Mutations in a minibinder against a C-type lysozyme inhibitor domain-containing protein

The starting design is a 64-residue minibinder that lays two helices against a C-type lysozyme inhibitor domain-containing protein from Sphingomonadaceae.

Target sequence: MKKQLLIALVAAPMIAACQQSEPEVVEQYDPMEEELANAAPVDINMVPMAVGSDDYRCKGSNLLLRVDFIRTGDQMTARVTPAGGDGATLTETSPGVYTSEGNTLNGTPQSDTVTFNGASCTR

Starting binder: SEELRRIRRMLYRARDVYGRFVRDVGGEEPEQLPEGTENERETYAIKLQLRILERQFREEAAAQ

Modelled complex:
Amino acid sequence: MKKQLLIALVAAPMIAACQQSEPEVVEQYDPMEEELANAAPVDINMVPMAVGSDDYRCKGSNLLLRVDFIRTGDQMTARVTPAGGDGATLTETSPGVYTSEGNTLNGTPQSDTVTFNGASCTR
Amino acid sequence: SEELRRIRRMLYRARDVYGRFVRDVGGEEPEQLPEGTENERETYAIKLQLRILERQFREEAAAQ
Repeated sequence: MKKQLLIALVAAPMIAACQQSEPEVVEQYDPMEEELANAAPVDINMVPMAVGSDDYRCKGSNLLLRVDFIRTGDQMTARVTPAGGDGATLTETSPGVYTSEGNTLNGTPQSDTVTFNGASCTR
Repeated sequence: SEELRRIRRMLYRARDVYGRFVRDVGGEEPEQLPEGTENERETYAIKLQLRILERQFREEAAAQ
């Protein structure tokens, strides 16, 4: 008599009907969607383009530096990223001279050696 | 088709640049926070530009 209860325990696999993945329909606020809805079309001539990218090693410090030269229309910027650090965007203020607050890069997309904050860095 | 090819080329270039900025903020796409760091704000602006350009591509394709 008591042995028949064992069948009931096996036949009642957790009513885990919650194994179904239900998509949760939740309206989410997306501030970018609001800004997108009101945005003017992008001028395709003003789309940023990377025109040179390389890793340089700086003398003295042995800093590893990624430099991405980016053209937007007629303007050049350099994205400078130290290994393990935050990137910074520098604006070309004269030919081959890129500056931002606290940083200076001298070089071009074709340069094998750039100067970053006074240090010579070579690819 | 000429305009579509031009816009598609710009899309590929924009995506490439965006990837470089996302890498700098730890590899995750930024939340839309106007009070973020300079890097986060720049990355957000590039993402917005990319999404506008994607919309322009879709609209141009639908007009063909």

Binder helix 1 runs from target loop residues Ile44 and Val47 onto the target's strands, where binder Arg20 pairs with target Asp68 and binder Asp24 with target Arg79. Helix 2 begins beside that same arginine, then follows the target's helix around Met32 and Leu36 and its loop at Pro41 and Val42. Every structure and outcome here is a prediction, with no binding experiment behind it. Each mutant is built on, and compared with, the best design so far, called the incumbent.

1. I7V/L53P/R55P is predicted to weaken binding greatly. In the incumbent, binder Ile7 grazes target Ile44, binder Leu53 rests on target Val47, and binder Arg55 hydrogen-bonds to the backbone of target Leu36 and Ala39. The mutant cannot be placed reliably. Proline lacks the amide hydrogen a helix needs, so helix 2 probably distorts, though the mutations are not tested separately.

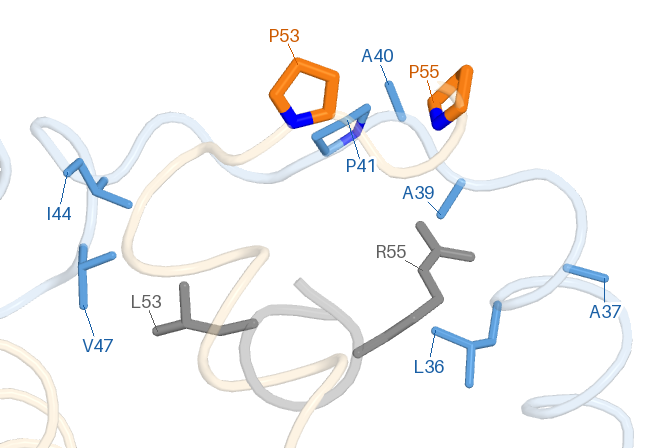
R55P and L53P on the incumbent's pose near target Leu36, Ala39 and Val47, with old side chains gray, new ones orange and target residues blue. These views use one predicted model apiece and draw its polar contacts as dashes; a bond that most other predictions lack is treated as absent in the text.

2. With R6M, predicted affinity is far lower. Binder Arg6, early in helix 1, lies against target Ile44, and without it no dependable complex emerges. Methionine should suit an isoleucine neighbour, so that contact does not explain the result. Losing positive charge against an acidic target may contribute.

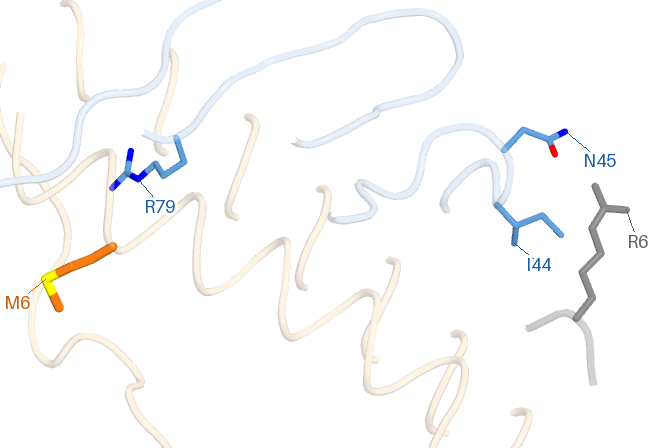
R6M laid onto the incumbent's pose, with target Ile44, Asn45 and Arg79.

3. R55I is strongly disfavored by the calculation. Binder Arg55 leans on target Leu36 and bonds to the backbone where the target's helix gives way to a loop. Isoleucine's side chain cannot donate hydrogen bonds, and the mutant's placement is uncertain. The arginine likely anchors helix 2 by satisfying exposed carbonyls at the end of the target's helix.

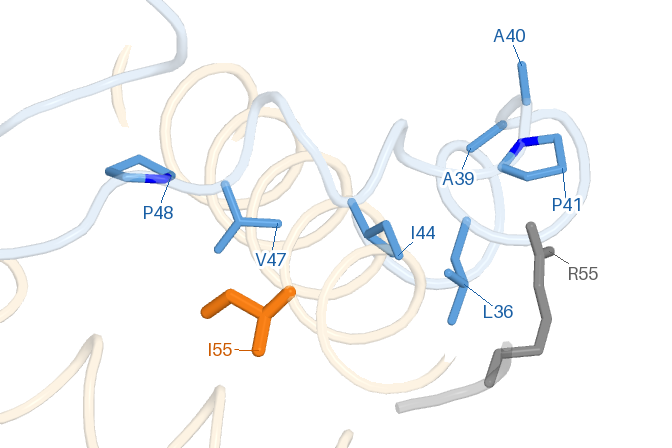
R55I laid onto the incumbent's pose, near target Leu36, Ala39 and Pro41.

4. F21L/Q56I is far inferior by the score. Binder Phe21 in helix 1 covers target Ile70 and Arg79, while binder Gln56 in helix 2 meets target Pro41 and hydrogen-bonds to the backbone of target Val42. The mutant has no trustworthy binding geometry. The lost ring, the lost amide or both could be responsible.

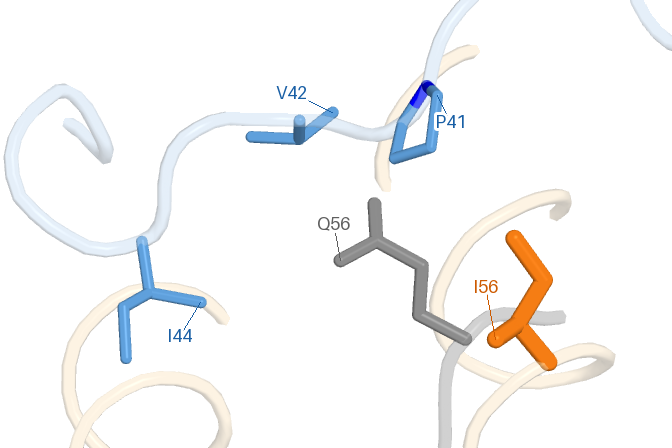
Q56I superimposed on the incumbent's pose, beside target Pro41, Val42 and Ile44.

5. The modelled interface improves with M10A/R51N, which becomes the incumbent. Binder Ala10 still reaches target Ile44 and Val47, as methionine did. Binder Asn51 keeps target Leu36 but gives up target Met32 and the salt bridges to target Asp30 and Glu33. Elsewhere, binder Leu53 gains target Val42, and binder Gln49 loses its hydrogen bond to the backbone of target Met46. A smaller residue at position 10 may let the target loop settle differently, but neither mutation can be credited alone.

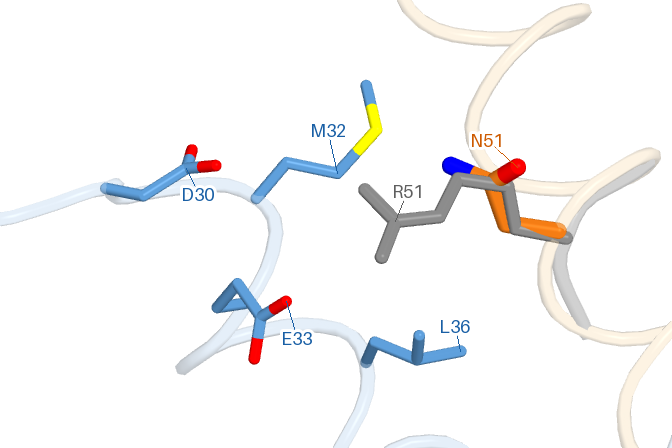
R51N with target Asp30, Met32, Glu33 and Leu36.

6. R13S/I46L/N51R is predicted to strengthen binding and is carried forward. Binder Ser13 retains the arginine's contact with target Met49 and adds a hydrogen bond to the backbone of target Pro48. Binder Leu46 brushes that proline, where isoleucine had no lasting contact. The restored binder Arg51 again pairs with target Glu33. A short hydroxyl side chain seems suited to the nearby backbone, although the gain belongs to the set as a whole.

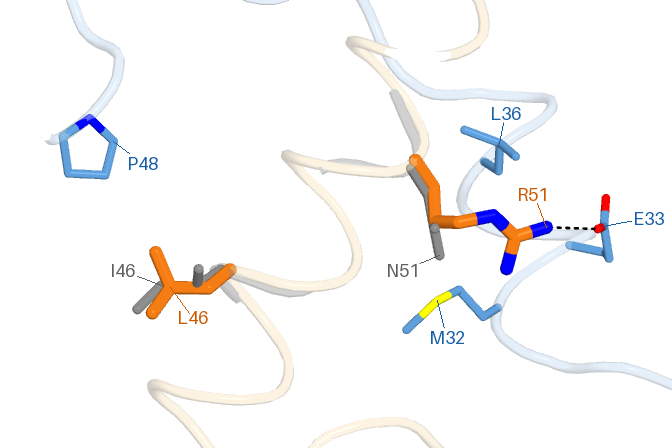
N51R and I46L with target Met32, Glu33, Leu36 and Pro48.

7. For R6W/R20K/K47S, predicted affinity is much lower. Binder Trp6 keeps target Ile44 and adds target Met49, and binder Ser47 stays on target Met32. The conspicuous change is at binder position 20: arginine lies on target Ala50, hydrogen-bonds to target Ser53 and pairs with target Asp68, whereas lysine only skims target Thr81. Binder Gln32 also leaves target Pro31. Lysine keeps the charge but lacks the flat guanidinium that can span several partners, a plausible but unisolated cause.

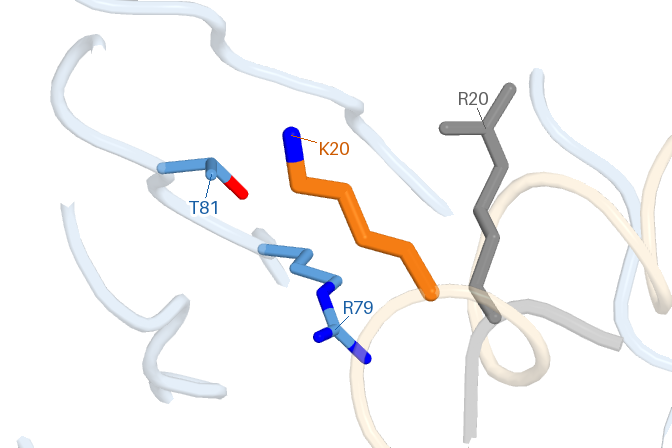
R20K with target Arg79 and Thr81, the old binder laid onto the new pose.

8. Under E42S/I52V/L53Y, the modelled interface deteriorates sharply. Binder Glu42 forms a salt bridge with target Arg79 and a hydrogen bond with target Thr89; serine keeps neither. Binder Val52 holds target Leu36 and Val42 but loses isoleucine's reach to target Ala39 and Pro41. Binder Tyr53 adds target Ile44, though its bulk may crowd the loop. Helix 2 appears to lose both polar anchoring and close hydrophobic fit.

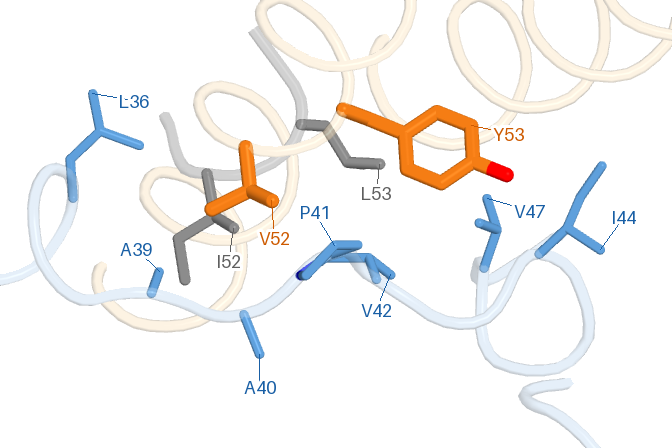
I52V and L53Y among target Leu36, Ala39, Pro41, Val42, Ile44 and Val47.

9. The calculation heavily disfavors S13N/L46P/L53P. In the incumbent, binder Ser13 bonds to the backbone of target Pro48, binder Leu46 lightly touches the same residue, and binder Leu53 sits against target Val42 and Val47. No credible pose is found for the mutant. Prolines within helix 2 are again the likeliest cause, and the effect of Asn13 cannot be separated from theirs.

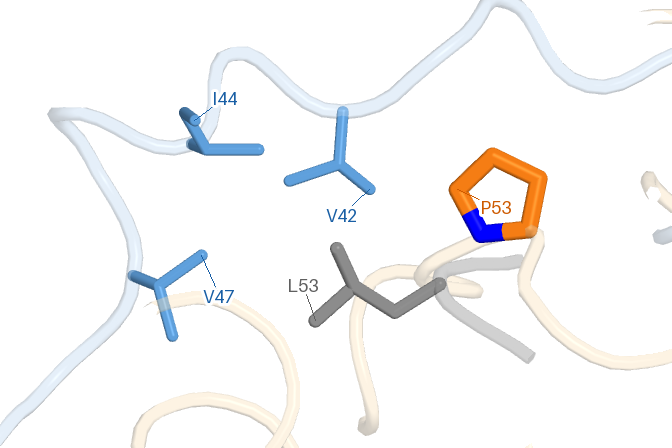
L53P laid onto the incumbent's pose, with target Val42, Ile44 and Val47.

10. R51K leaves predicted affinity about unchanged, and the incumbent stays. Binder Lys51 keeps the contact with target Leu36 but not the salt bridge to target Glu33. That ion pair apparently contributes little, perhaps because water solvates the separated charges nearly as well.

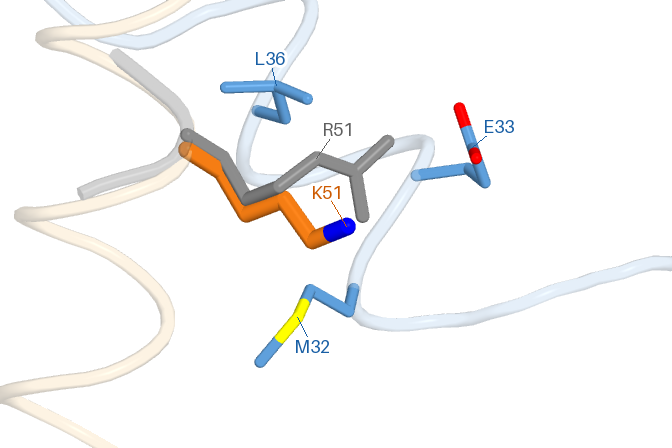
R51K beside target Met32, Glu33 and Leu36.

11. E42Q/K47R/L53G is inferior by the score. Binder Gln42 hydrogen-bonds to target Arg79 and Thr89 but lacks glutamate's charge, and binder Arg47 lies on target Met32 as lysine did. Binder Gly53 loses target Val47 and scarcely reaches target Val42. Binder Gln49 regains its bond to the backbone of target Met46, yet this does not compensate. The missing salt bridge, the missing leucine and glycine's poor helix propensity could all contribute.

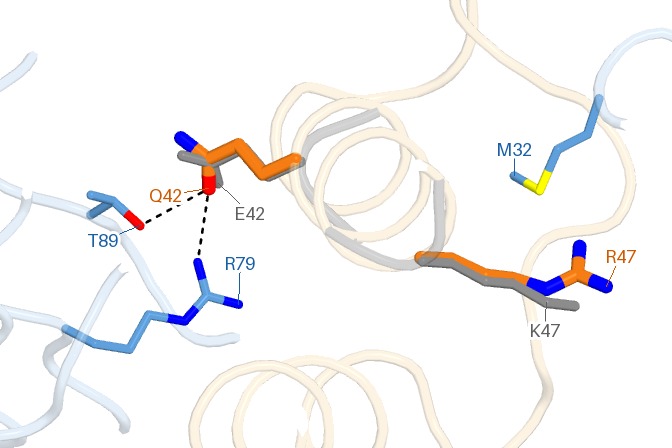
E42Q and K47R with target Met32, Arg79 and Thr89.

12. V17I/K47M/R51E is predicted to weaken binding severely. Binder Val17 fits against target Pro48 and Met49, binder Lys47 against target Met32, and binder Arg51 against target Glu33 and Leu36. The mutant's pose is too uncertain to assign contacts. Glutamate may be repelled by target Asp30 and Glu33, or isoleucine may overfill the valine's space.

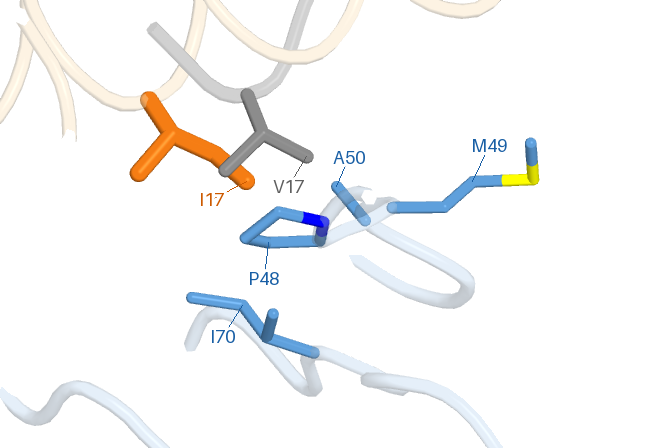
V17I with target Pro48, Met49, Ala50 and Ile70.

13. R51T is about level by the score and is not adopted. Binder Thr51 touches target Leu36 and, like lysine, makes no salt bridge to target Glu33. Since a small neutral residue serves about as well as arginine, positive charge seems dispensable here.

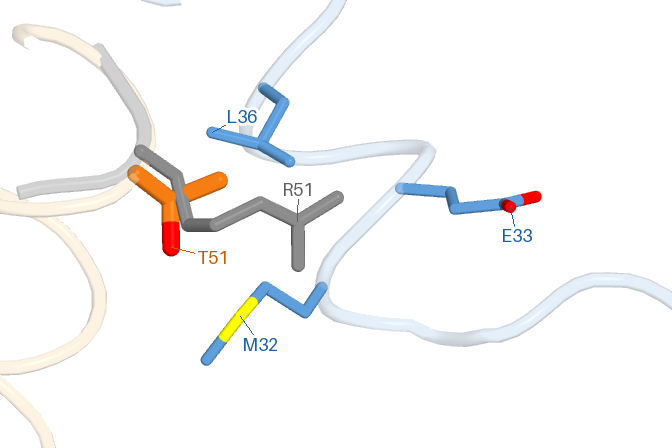
R51T beside target Met32, Glu33 and Leu36.

14. With Y44A, predicted affinity is essentially the same, so the incumbent is retained. Binder Tyr44 in helix 2 covers target Met32 and hydrogen-bonds to target Glu35, while alanine makes only glancing contact with the methionine. The tyrosine's interactions look substantial but seem to bring little net benefit.

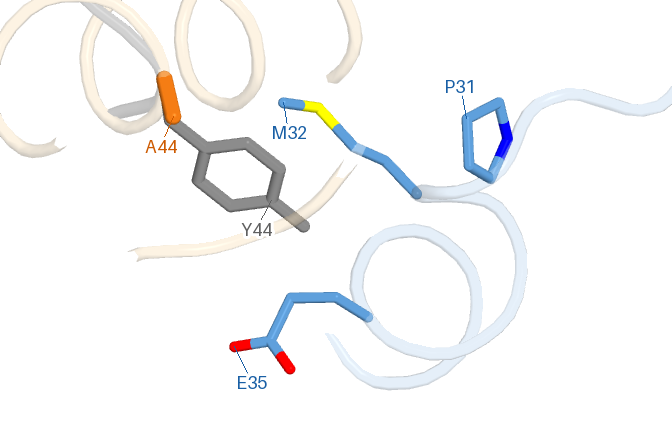
Y44A with target Pro31, Met32 and Glu35.

15. D24S is favored by the calculation and becomes the incumbent. At the end of helix 1, binder Asp24 has a salt bridge to target Arg79 and a hydrogen bond to target Thr81. Serine lies against both, hydrogen-bonds to the arginine, and gains a main-chain hydrogen bond with the backbone of target Gly87. The smaller side chain probably permits a closer approach, while binder Glu42 still offers the arginine a countercharge.

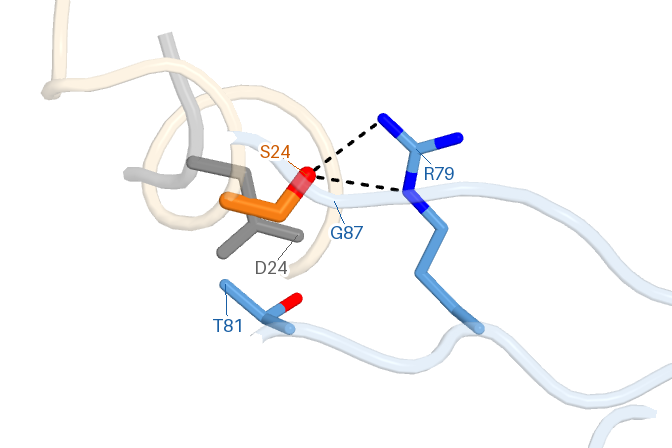
D24S with target Arg79, Thr81 and Gly87.

16. Predicted affinity is higher with E28R, and the mutation is kept. Binder Glu28, in the loop between the helices, has no persistent partner on the target; arginine forms a salt bridge with target Asp86. Binder Val25 now meets that aspartate too, and binder Arg51 gains target Met32. Reversing the charge likely draws the binder's loop toward this acidic target loop.

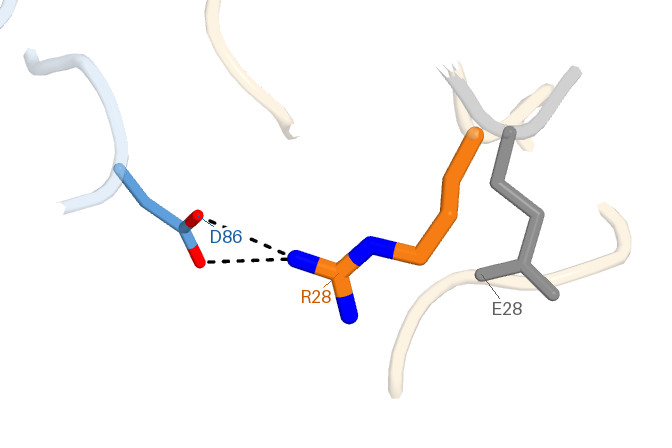
E28R with target Asp86.

The best design carries M10A/R13S/D24S/E28R/I46L. Its predicted affinity is far higher than that of the start, and its interface is modelled with confidence.

Final binder: SEELRRIRRALYSARDVYGRFVRSVGGREPEQLPEGTENERETYALKLQLRILERQFREEAAAQ

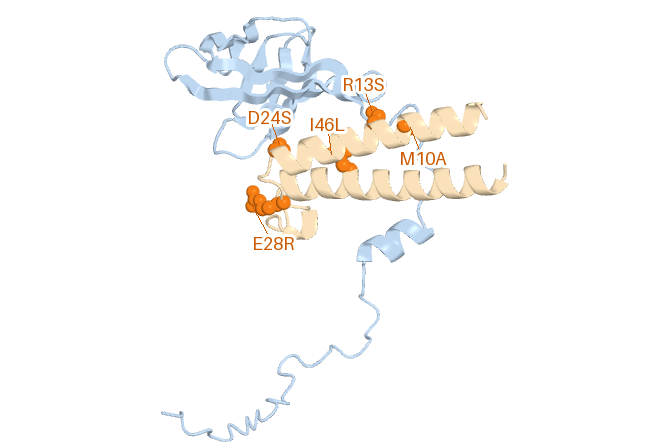
The whole final complex, with the target pale blue, the binder pale orange and side chains that differ from the start as orange spheres.

Along the target's strands and the loop at Asp86, the predictions favor a polar network. Binder Arg20 engages target Ser53 and Asp68; binder Phe21, Asn39 and Glu42 gather around target Arg79; binder Ser24 bonds backbone to backbone with target Gly87; and binder Arg28 pairs with target Asp86. Single mutations support the small polar residue at 24 and the cation at 28, while the evidence for 20, 21 and 42 comes from combined changes.

Along the target's stretch from Leu36 to Met49, the predictions favor fitted hydrophobic side chains and donors to exposed backbone. On the binder, that means small residues at 10 and 13, aliphatic Val17, Ile52 and Leu53, hydrogen-bonding Arg55 and Gln56, and Arg6 beside target Ile44. Of these, only the arginines are tested alone. Binder position 44 tolerates alanine, and 51 tolerates lysine or threonine.

The calculation disfavors methionine at binder position 6 and isoleucine at 55. Combined mutants also argue against proline or glycine within helix 2, lysine at 20, loss of the acid at 42, a shorter side chain at 52 and, tentatively, an acid at 51 facing the target's own carboxylates.